The starting design is a nanobody set against an aromatic ring hydroxylase from Archangiaceae, which it meets with all three CDR loops and part of its framework.

Target sequence: MSVRESIADLVARYAWAYDTRDWDALIACFTPDASLTLRVTGGDLVGPFRGHAEIMRLMRDSAAAQDDRRRHVCTNLVVDLSGPGAATARSYLTLISVRDGRLDVLSTGTYTDEVVQAGESWRLRSRHIELDLPSDGRRPR

Starting nanobody: QVQLVESGGGLVQAGGSLRLSCAASGSTSNAIFEGWYRQAPGKQRELVAAIFAGGTTYYADSVKGRFTLSRDNAKNTVYLQMNSLKPEDTAVYYCNVVSRGNYWGQGTQVTVSS

Backbone model:
Amino acid sequence: MSVRESIADLVARYAWAYDTRDWDALIACFTPDASLTLRVTGGDLVGPFRGHAEIMRLMRDSAAAQDDRRRHVCTNLVVDLSGPGAATARSYLTLISVRDGRLDVLSTGTYTDEVVQAGESWRLRSRHIELDLPSDGRRPR
Amino acid sequence: QVQLVESGGGLVQAGGSLRLSCAASGSTSNAIFEGWYRQAPGKQRELVAAIFAGGTTYYADSVKGRFTLSRDNAKNTVYLQMNSLKPEDTAVYYCNVVSRGNYWGQGTQVTVSS
């Protein structure tokens, strides 16, 4: 399996793990020192959430509060190698939701990932999530 | 469409307490993130505290242990309890809700005198 194929699999495994609430699989996607950040385009950075404990608390609590079926659809993967066992991966996110028989696109966005090789596998050292959401125009000056 | 109104700011002596409120008009169900930012004169805006869906909270290191974020779902209101206030906490505090859109309040001034 090529490096690109392995990183594509990592990105897919993350989405599958969250959507199916497979928390063992999700934590395995991250290095122990990983970080996660979020921004709504035009807004300010949220986070970082650092390490397995903070990241997994966010993921478990968020999923428990969600009463819909979600699909994190990741496409348009670009992998840029940055050194032995290191790369940046960028991909598009389309977040789809089904609730009460209604299908909606909740958001679009991008992932910008720093990925590192751990033995035969690759893991997220960092994930930045950029979400495309409308703004009310009242952003503080 | 969501509109946010902050209240509870004011002038307080160092060591004192204030409770900020952010009341939302409109639905905030399925919010990704609700929280408070602050901006002191001449400084960049910084995230102070946030609550995510399901109750996970985040606090900036500078306020951890002194500030407590909570939510009253029945009133559609987020509270920031600020204890042991310091002059460095002086800023305009802004409520922010990220859900189907990115919504901001107008801000409330907090001034901590020495």
């Amino acid at each position: 399996m090529s490096v690109r194929e392995s990183i594509a699999d990592l990105v897919a495994r993350y989405a599958w793990a969250y959507d199916t609430r497979d928390w063992d699989a999700l934590i395995a996607c991250f290095t122990p020192d990983a970080s996660l950040t979020l921004r709504v385009t035009g807004g300010d950075l949220v986070g970082p959430f650092r390490g397995h404990a903070e990241i997994m608390r966010l993921m478990r609590d968020s999923a428990a509060a969600q009463d819909d079926r979600r699909r994190h659809v990741c496409t348009n993967l670009v992998v840029d190698l940055s050194g032995p066992g290191a790369a940046t991966a960028r991909s598009y996110l389309t977040l789809i939701s089904v609730r009460d028989g209604r299908l909606d696109v909740l958001s679009t966005g991008t992932y910008t990932d720093e990925v590192v090789q751990a033995g035969e596998s690759w893991r997220l050292r960092s994930r930045h999530i950029e979400l495309d959401l409308p703004s009310d125009g009242r952003r503080p000056r | 469409q969501v509109q946010l109104v902050e209240s509870g700011g004011g002038l307080v002596q160092a060591g004192g307490s204030l409770r900020l409120s952010c009341a939302a008009s409109g639905s905030t169900s399925n919010a990704i993130f609700e929280g408070w930012y602050r901006q002191a004169p001449g400084k960049q805006r910084e995230l102070v505290a946030a609550i995510f869906a399901g109750g996970t909270t985040y606090y900036a290191d500078s306020v951890k242990g002194r500030f407590t974020l909570s939510r009253d779902n029945a009133k559609n209101t987020v509270y920031l309890q600020m204890n042991s206030l310091k002059p460095e906490d002086t800023a305009v505090y802004y409520c922010n809700v990220v859900s189907r859109g990115n919504y901001w309040g107008q801000g409330t001034q907090v001034t901590v005198s020495s």

All structures and outcomes here are computed predictions, untested by experiment. Residues are numbered sequentially along each chain, not by an antibody scheme.

In CDR1, Asn30 hydrogen-bonds to target Arg99. From CDR2, Phe52 rests on target Val46, Phe49 and Leu58, with further contacts from binder Thr56 and Tyr58. CDR3 lies against target Val40, Leu106 and the loop around Pro134. In the framework, Arg45 forms a salt bridge with target Asp44, and Trp104 lies along target Arg138 to Pro140.

## Variant 1: F52Y

Q: What does adding a hydroxyl to the Phe52 ring in CDR2 do?

A: F52Y ranks lower than the starting design. Phe52 sits on the hydrophobic patch of target Val46, Phe49 and Leu58, whereas the tyrosine variant cannot be placed reliably. A hydroxyl may be costly to bury there.

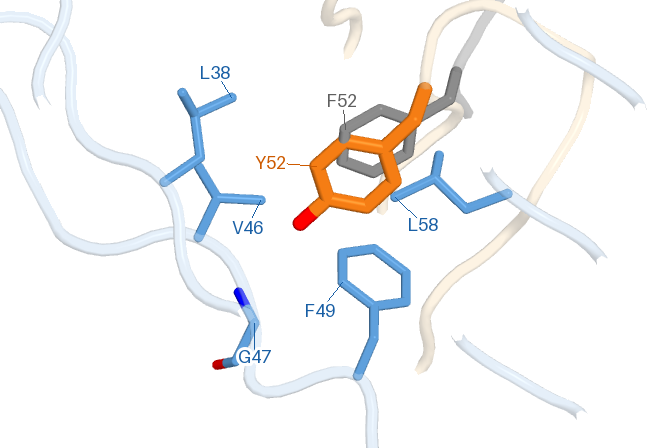
F52Y laid onto the earlier pose, with the old side chain gray, the new one orange, and target residues including Val46, Phe49 and Leu58 blue. Only one of the repeated predictions is pictured each time, with dashes for its possible hydrogen bonds; the text follows the consensus of the predictions, so the two can differ.

## Variant 2: F52V

Q: How does a smaller hydrophobic residue, valine, fare at position 52?

A: F52V is a poorer predicted binder, and its position on the target is uncertain. Valine is nonpolar but probably too short to span the patch that the ring covers.

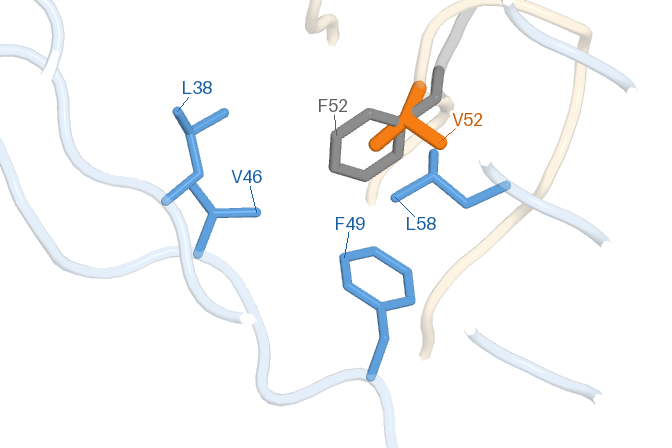
F52V laid onto the earlier pose, with target Leu38, Val46, Phe49 and Leu58.

## Variant 3: G54Y and V98L

Q: What follows from enlarging both Gly54 in CDR2 and Val98 in CDR3?

A: The pair underperforms in silico. Originally, Gly54 grazes target Asp61 and Ala65, and Val98 rests on target Val40. The variant has no dependable pose; either larger side chain could crowd the interface.

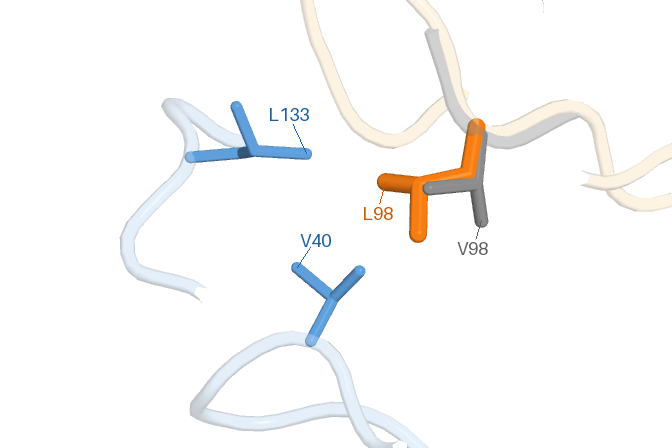
V98L laid onto the earlier pose, with target Val40 and Leu133.

## Variant 4: F52S and Y103F

Q: What if Phe52 becomes serine while Tyr103 in CDR3 loses its hydroxyl?

A: The calculation disfavors this variant and finds no clear placement for it. Serine removes the ring from the hydrophobic patch, a plausible cause given the other mutations at 52. The effect of changing Tyr103, which lies against target Asp136, cannot be separated out.

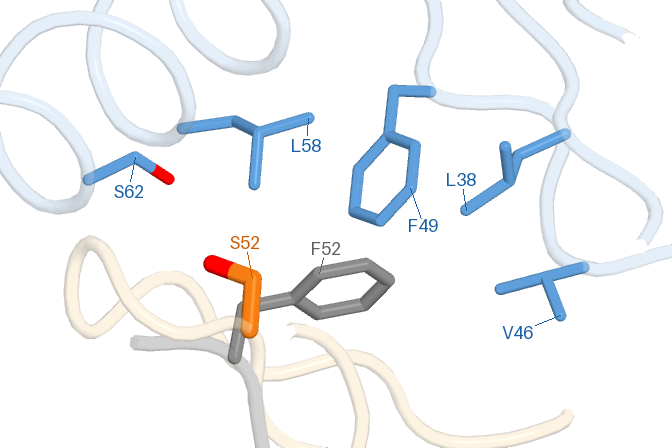
F52S laid onto the earlier pose, with target residues including Val46, Phe49 and Leu58.

## Variant 5: V98I and Y103R

Q: How does CDR3 respond to isoleucine at 98 and arginine at 103?

A: Together they are predicted to diminish binding. The original residues touch target Val40 and Asp136, respectively. Arginine might in principle pair with that aspartate, but no reliable pose supports this, and neither mutation can be blamed alone.

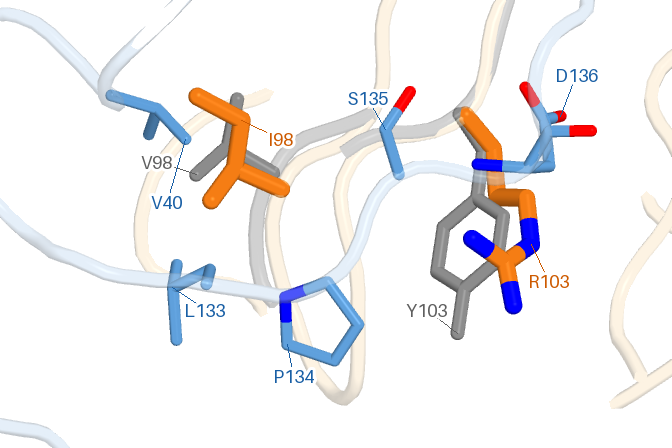
V98I and Y103R laid onto the earlier pose, with target Val40 and Leu133 to Asp136.

## Variant 6: N30W and A31L

Q: What happens when CDR1 takes tryptophan at 30 and leucine at 31?

A: The variant ranks far higher and becomes the working design, carrying both mutations forward. In place of the hydrogen bond from Asn30 to target Arg99, Trp30 lies against target Asp68, Arg99 and Leu106. A broad indole suits both leucine and the long arginine side chain.

Elsewhere, binder Phe52 gains contact with target Leu38, and binder Ala53 loses a backbone hydrogen bond to target Ser62. Position 31 has no steady target contact before or after, though the pairing leaves each mutation's share unknown.

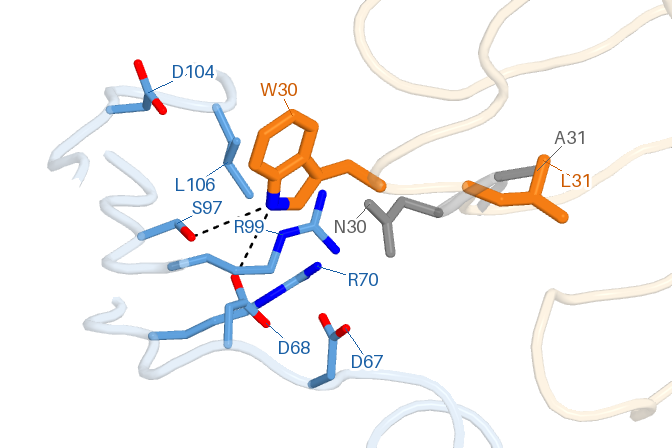
N30W and A31L, with target residues including Asp68, Arg70, Arg99 and Leu106.

## Variant 7: S99T

Q: Does an extra methyl group on Ser99 in CDR3 matter?

A: S99T ranks about level with the working design and is not kept. Both residues only brush target Leu133. A new hydrogen bond from binder Arg100 to the backbone of target Val105 brings no evident advantage.

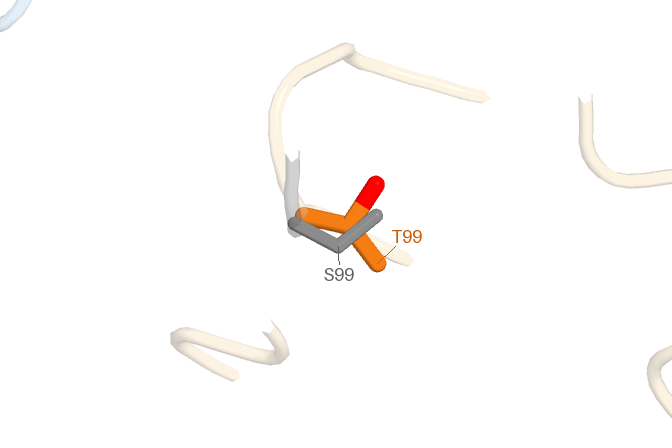
S99T, with no target residue near enough to draw.

## Variant 8: G55N

Q: What comes of replacing Gly55 in CDR2 with asparagine?

A: G55N is a far poorer predicted binder. Gly55 makes only glancing contact with target Asp61, yet the variant has no trustworthy pose. The loop may need glycine's small size or its unusual backbone angles.

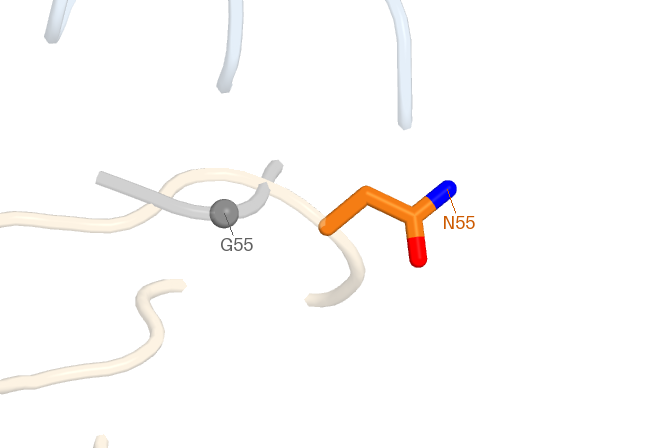
G55N, with no target residue close enough to show.

## Variant 9: R100S

Q: What if Arg100 in CDR3 gives way to a short, neutral serine?

A: Predicted binding is essentially unchanged, and Arg100 stays. The arginine leans on target Leu106, while serine merely skims target Leu133 and Pro134. Neither the charge nor that contact appears essential.

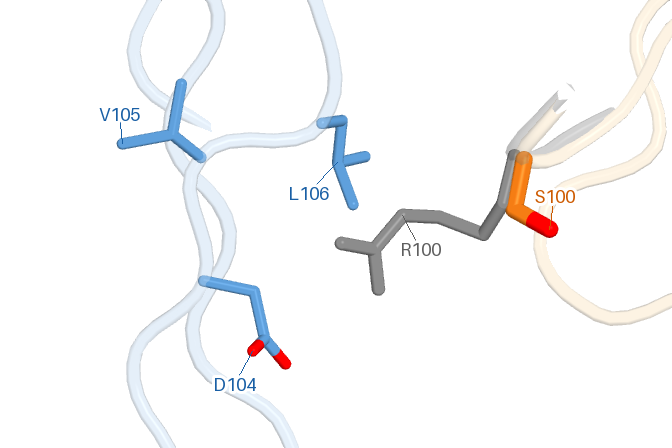
R100S, with target Asp104, Val105 and Leu106.

## Variant 10: Y58N

Q: How does trading the Tyr58 ring in CDR2 for an amide turn out?

A: Y58N is predicted to boost binding and joins the working design. Tyr58 lies on target Val46, Gly47 and Phe49 and hydrogen-bonds to the Gly47 backbone. Asn58 gives up Val46, keeps the rest and adds a bond to the backbone of target Pro48. A compact amide seems well matched to this exposed backbone.

Binder Tyr37 also gains a bond to the backbone of target Leu45, while binder Arg100 leaves target Leu106.

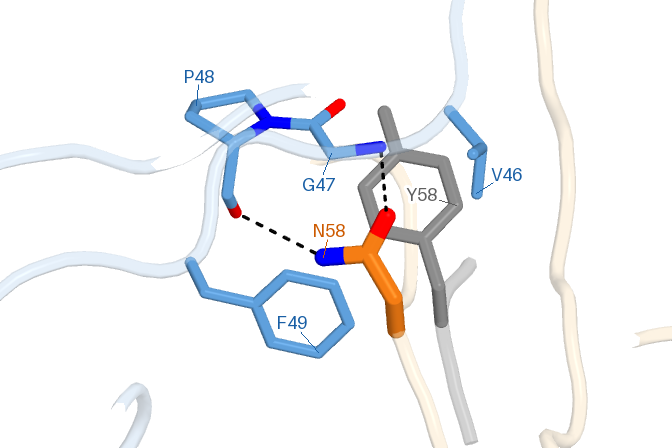
Y58N, with target Val46, Gly47, Pro48 and Phe49.

## Variant 11: G55E and V98A

Q: What is the effect of glutamate at 55 together with alanine at 98?

A: The calculation strongly disfavors the pair, leaving the pose unresolved. Glutamate would bring a like charge near target Asp61, and alanine would offer less surface to target Val40. Losing glycine might suffice, as G55N suggests, so the cost of V98A is unknown.

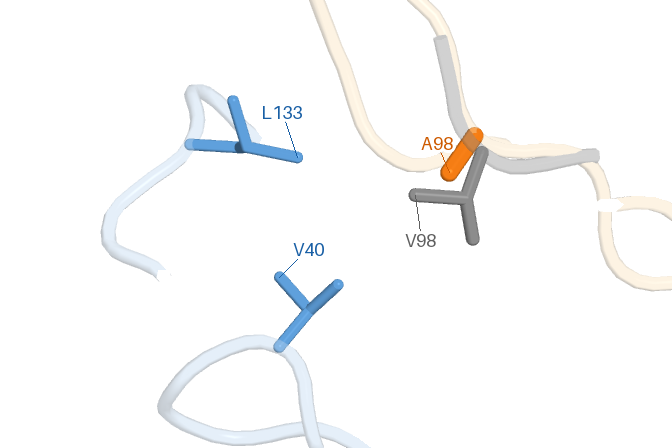
V98A laid onto the earlier pose, with target Val40 and Leu133.

## Variant 12: N102S

Q: What does shortening Asn102 in CDR3 to serine do?

A: N102S outperforms the working design in silico and is adopted. Asn102 touches target Val40 and pairs backbone to backbone with target Pro134. Ser102 drops the Val40 contact but pairs with both Pro134 and Asp136, and binder Trp104 regains a backbone hydrogen bond to Asp136.

Both bonds to Asp136 occur in the starting design too. The smaller side chain may let the two backbones settle together again.

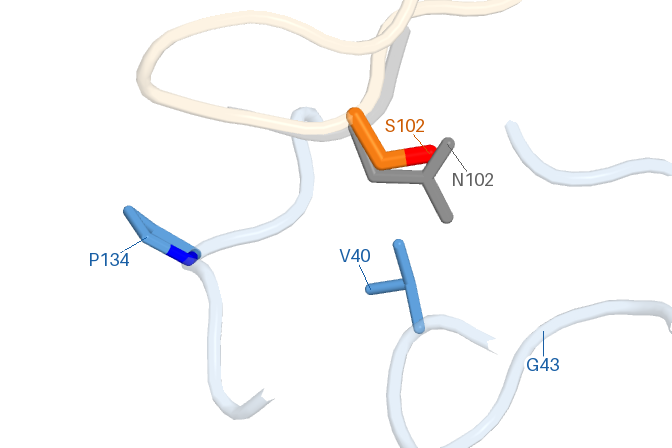
N102S, with target Val40, Gly43 and Pro134.

## Variant 13: G55Y

Q: How does an aromatic residue fare in place of Gly55?

A: G55Y ranks far lower. Glycine sits just at the edge of target Asp61, and with tyrosine no convincing placement emerges. Amide, acid and ring all accompany large setbacks here, which points to a need for glycine itself.

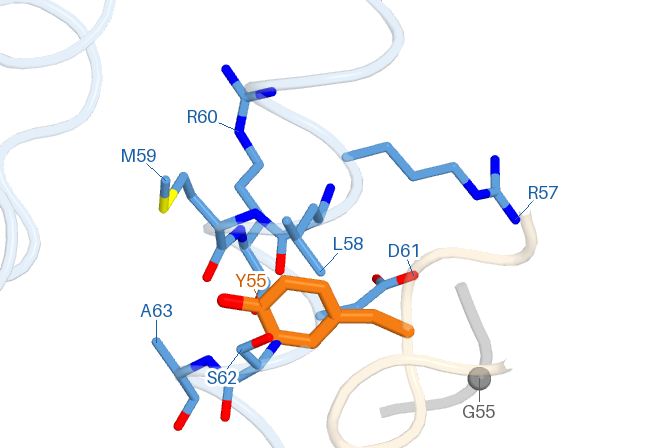
G55Y laid onto the earlier pose, with target Arg57 to Ala63.

## Variant 14: N58S

Q: What if Asn58 becomes serine, which is also polar?

A: N58S is a poorer predicted binder. Ser58 still touches target Phe49 but lacks the bonds to the Gly47 and Pro48 backbone, perhaps for want of reach. Binder Tyr37 also loses its bonds to the backbone of target Asp44 and Leu45, as does binder Thr56 with target Arg57.

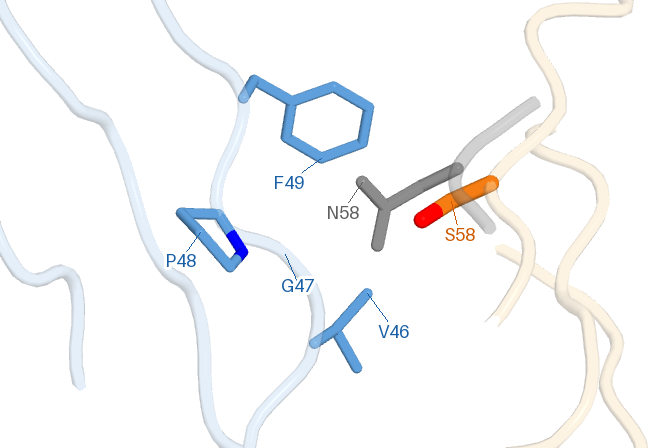
N58S, with target Val46, Gly47, Pro48 and Phe49.

## Variant 15: G101L

Q: What does leucine do in place of Gly101 in CDR3?

A: G101L underperforms in silico. Glycine hardly meets target Leu133 and Pro134, whereas leucine rests on Pro134, and binder Phe33 gains contact with target Val40. However, binder Tyr37 and Thr56 lose their bonds to the backbone of target Leu45 and Arg57, respectively. The local gain may come at the expense of the wider fit.

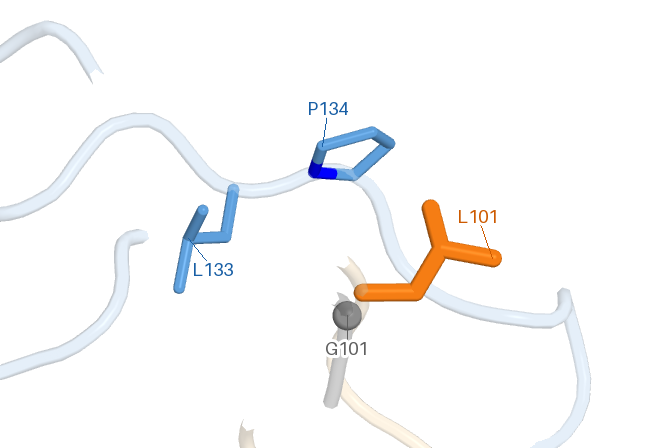
G101L, with target Leu133 and Pro134.

## Variant 16: T56I

Q: What happens when Thr56 in CDR2 becomes isoleucine, also branched but nonpolar?

A: T56I is predicted to diminish binding sharply. Thr56 touches target Leu58 and hydrogen-bonds to target Asp61 and the Arg57 backbone. The variant cannot be positioned with any certainty, plausibly because isoleucine removes the hydroxyl and adds bulk against this helix.

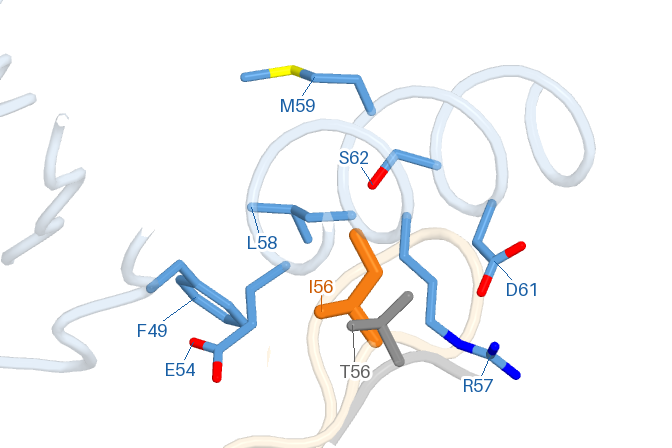
T56I laid onto the earlier pose, with target residues including Arg57, Leu58 and Asp61.

## Variant 17: S99F

Q: How does a phenyl ring at position 99 of CDR3 fare?

A: S99F ranks lower, so serine stays. Either residue makes only faint contact with target Leu133, and the contacts do not explain the drop.

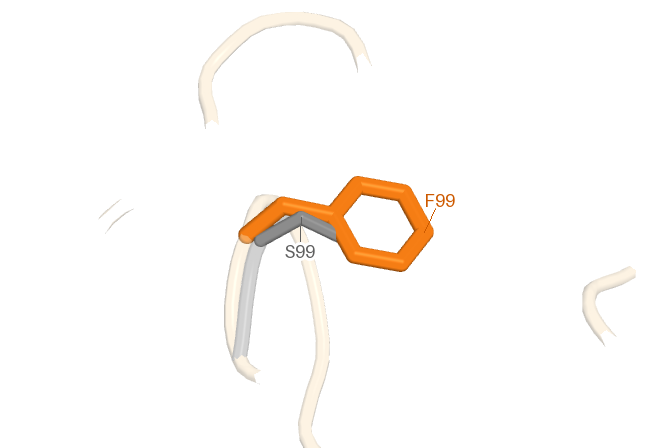
S99F, with no target residue near enough to draw.

## What the target wants

The best design overall carries N30W, A31L, Y58N and N102S. It ranks far higher than the start, and its interface is predicted with confidence.

Final nanobody: QVQLVESGGGLVQAGGSLRLSCAASGSTSWLIFEGWYRQAPGKQRELVAAIFAGGTTNYADSVKGRFTLSRDNAKNTVYLQMNSLKPEDTAVYYCNVVSRGSYWGQGTQVTVSS

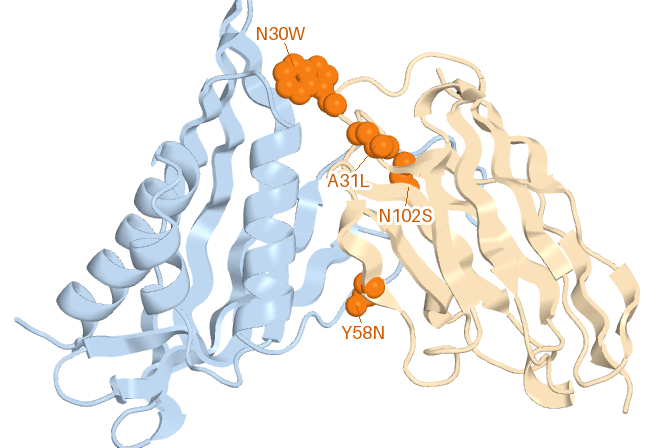
The whole final complex, with the target pale blue, the binder pale orange and side chains that differ from the start as orange spheres.

The predictions favor nonpolar contact at three binder positions. Phe52 covers target Val46, Phe49 and Leu58 and is preferred to tyrosine or valine. Trp30, tested only alongside Leu31, lies against target Asp68, Arg70, Arg99 and Leu106. Val98 meets target Val40, although its replacements appear only in paired mutations.

They also favor compact polar residues where the binder meets target backbone: Thr56 at the helix bearing Arg57 and Asp61, Asn58 at Gly47 and Pro48, and Ser102 at Pro134 and Asp136. Framework Tyr37 and Arg45 engage target Asp44, and Trp104 follows the target's C-terminal loop, but no variant tests these three.

The calculation argues most strongly against replacing Gly55 or putting isoleucine at 56, and it also disfavors serine at 58, phenylalanine at 99 and leucine at 101. Threonine at 99 and serine at 100 are tolerated without gain. Added bulk appears worthwhile only where it finds a matching surface and leaves most of the hydrogen-bond network in place.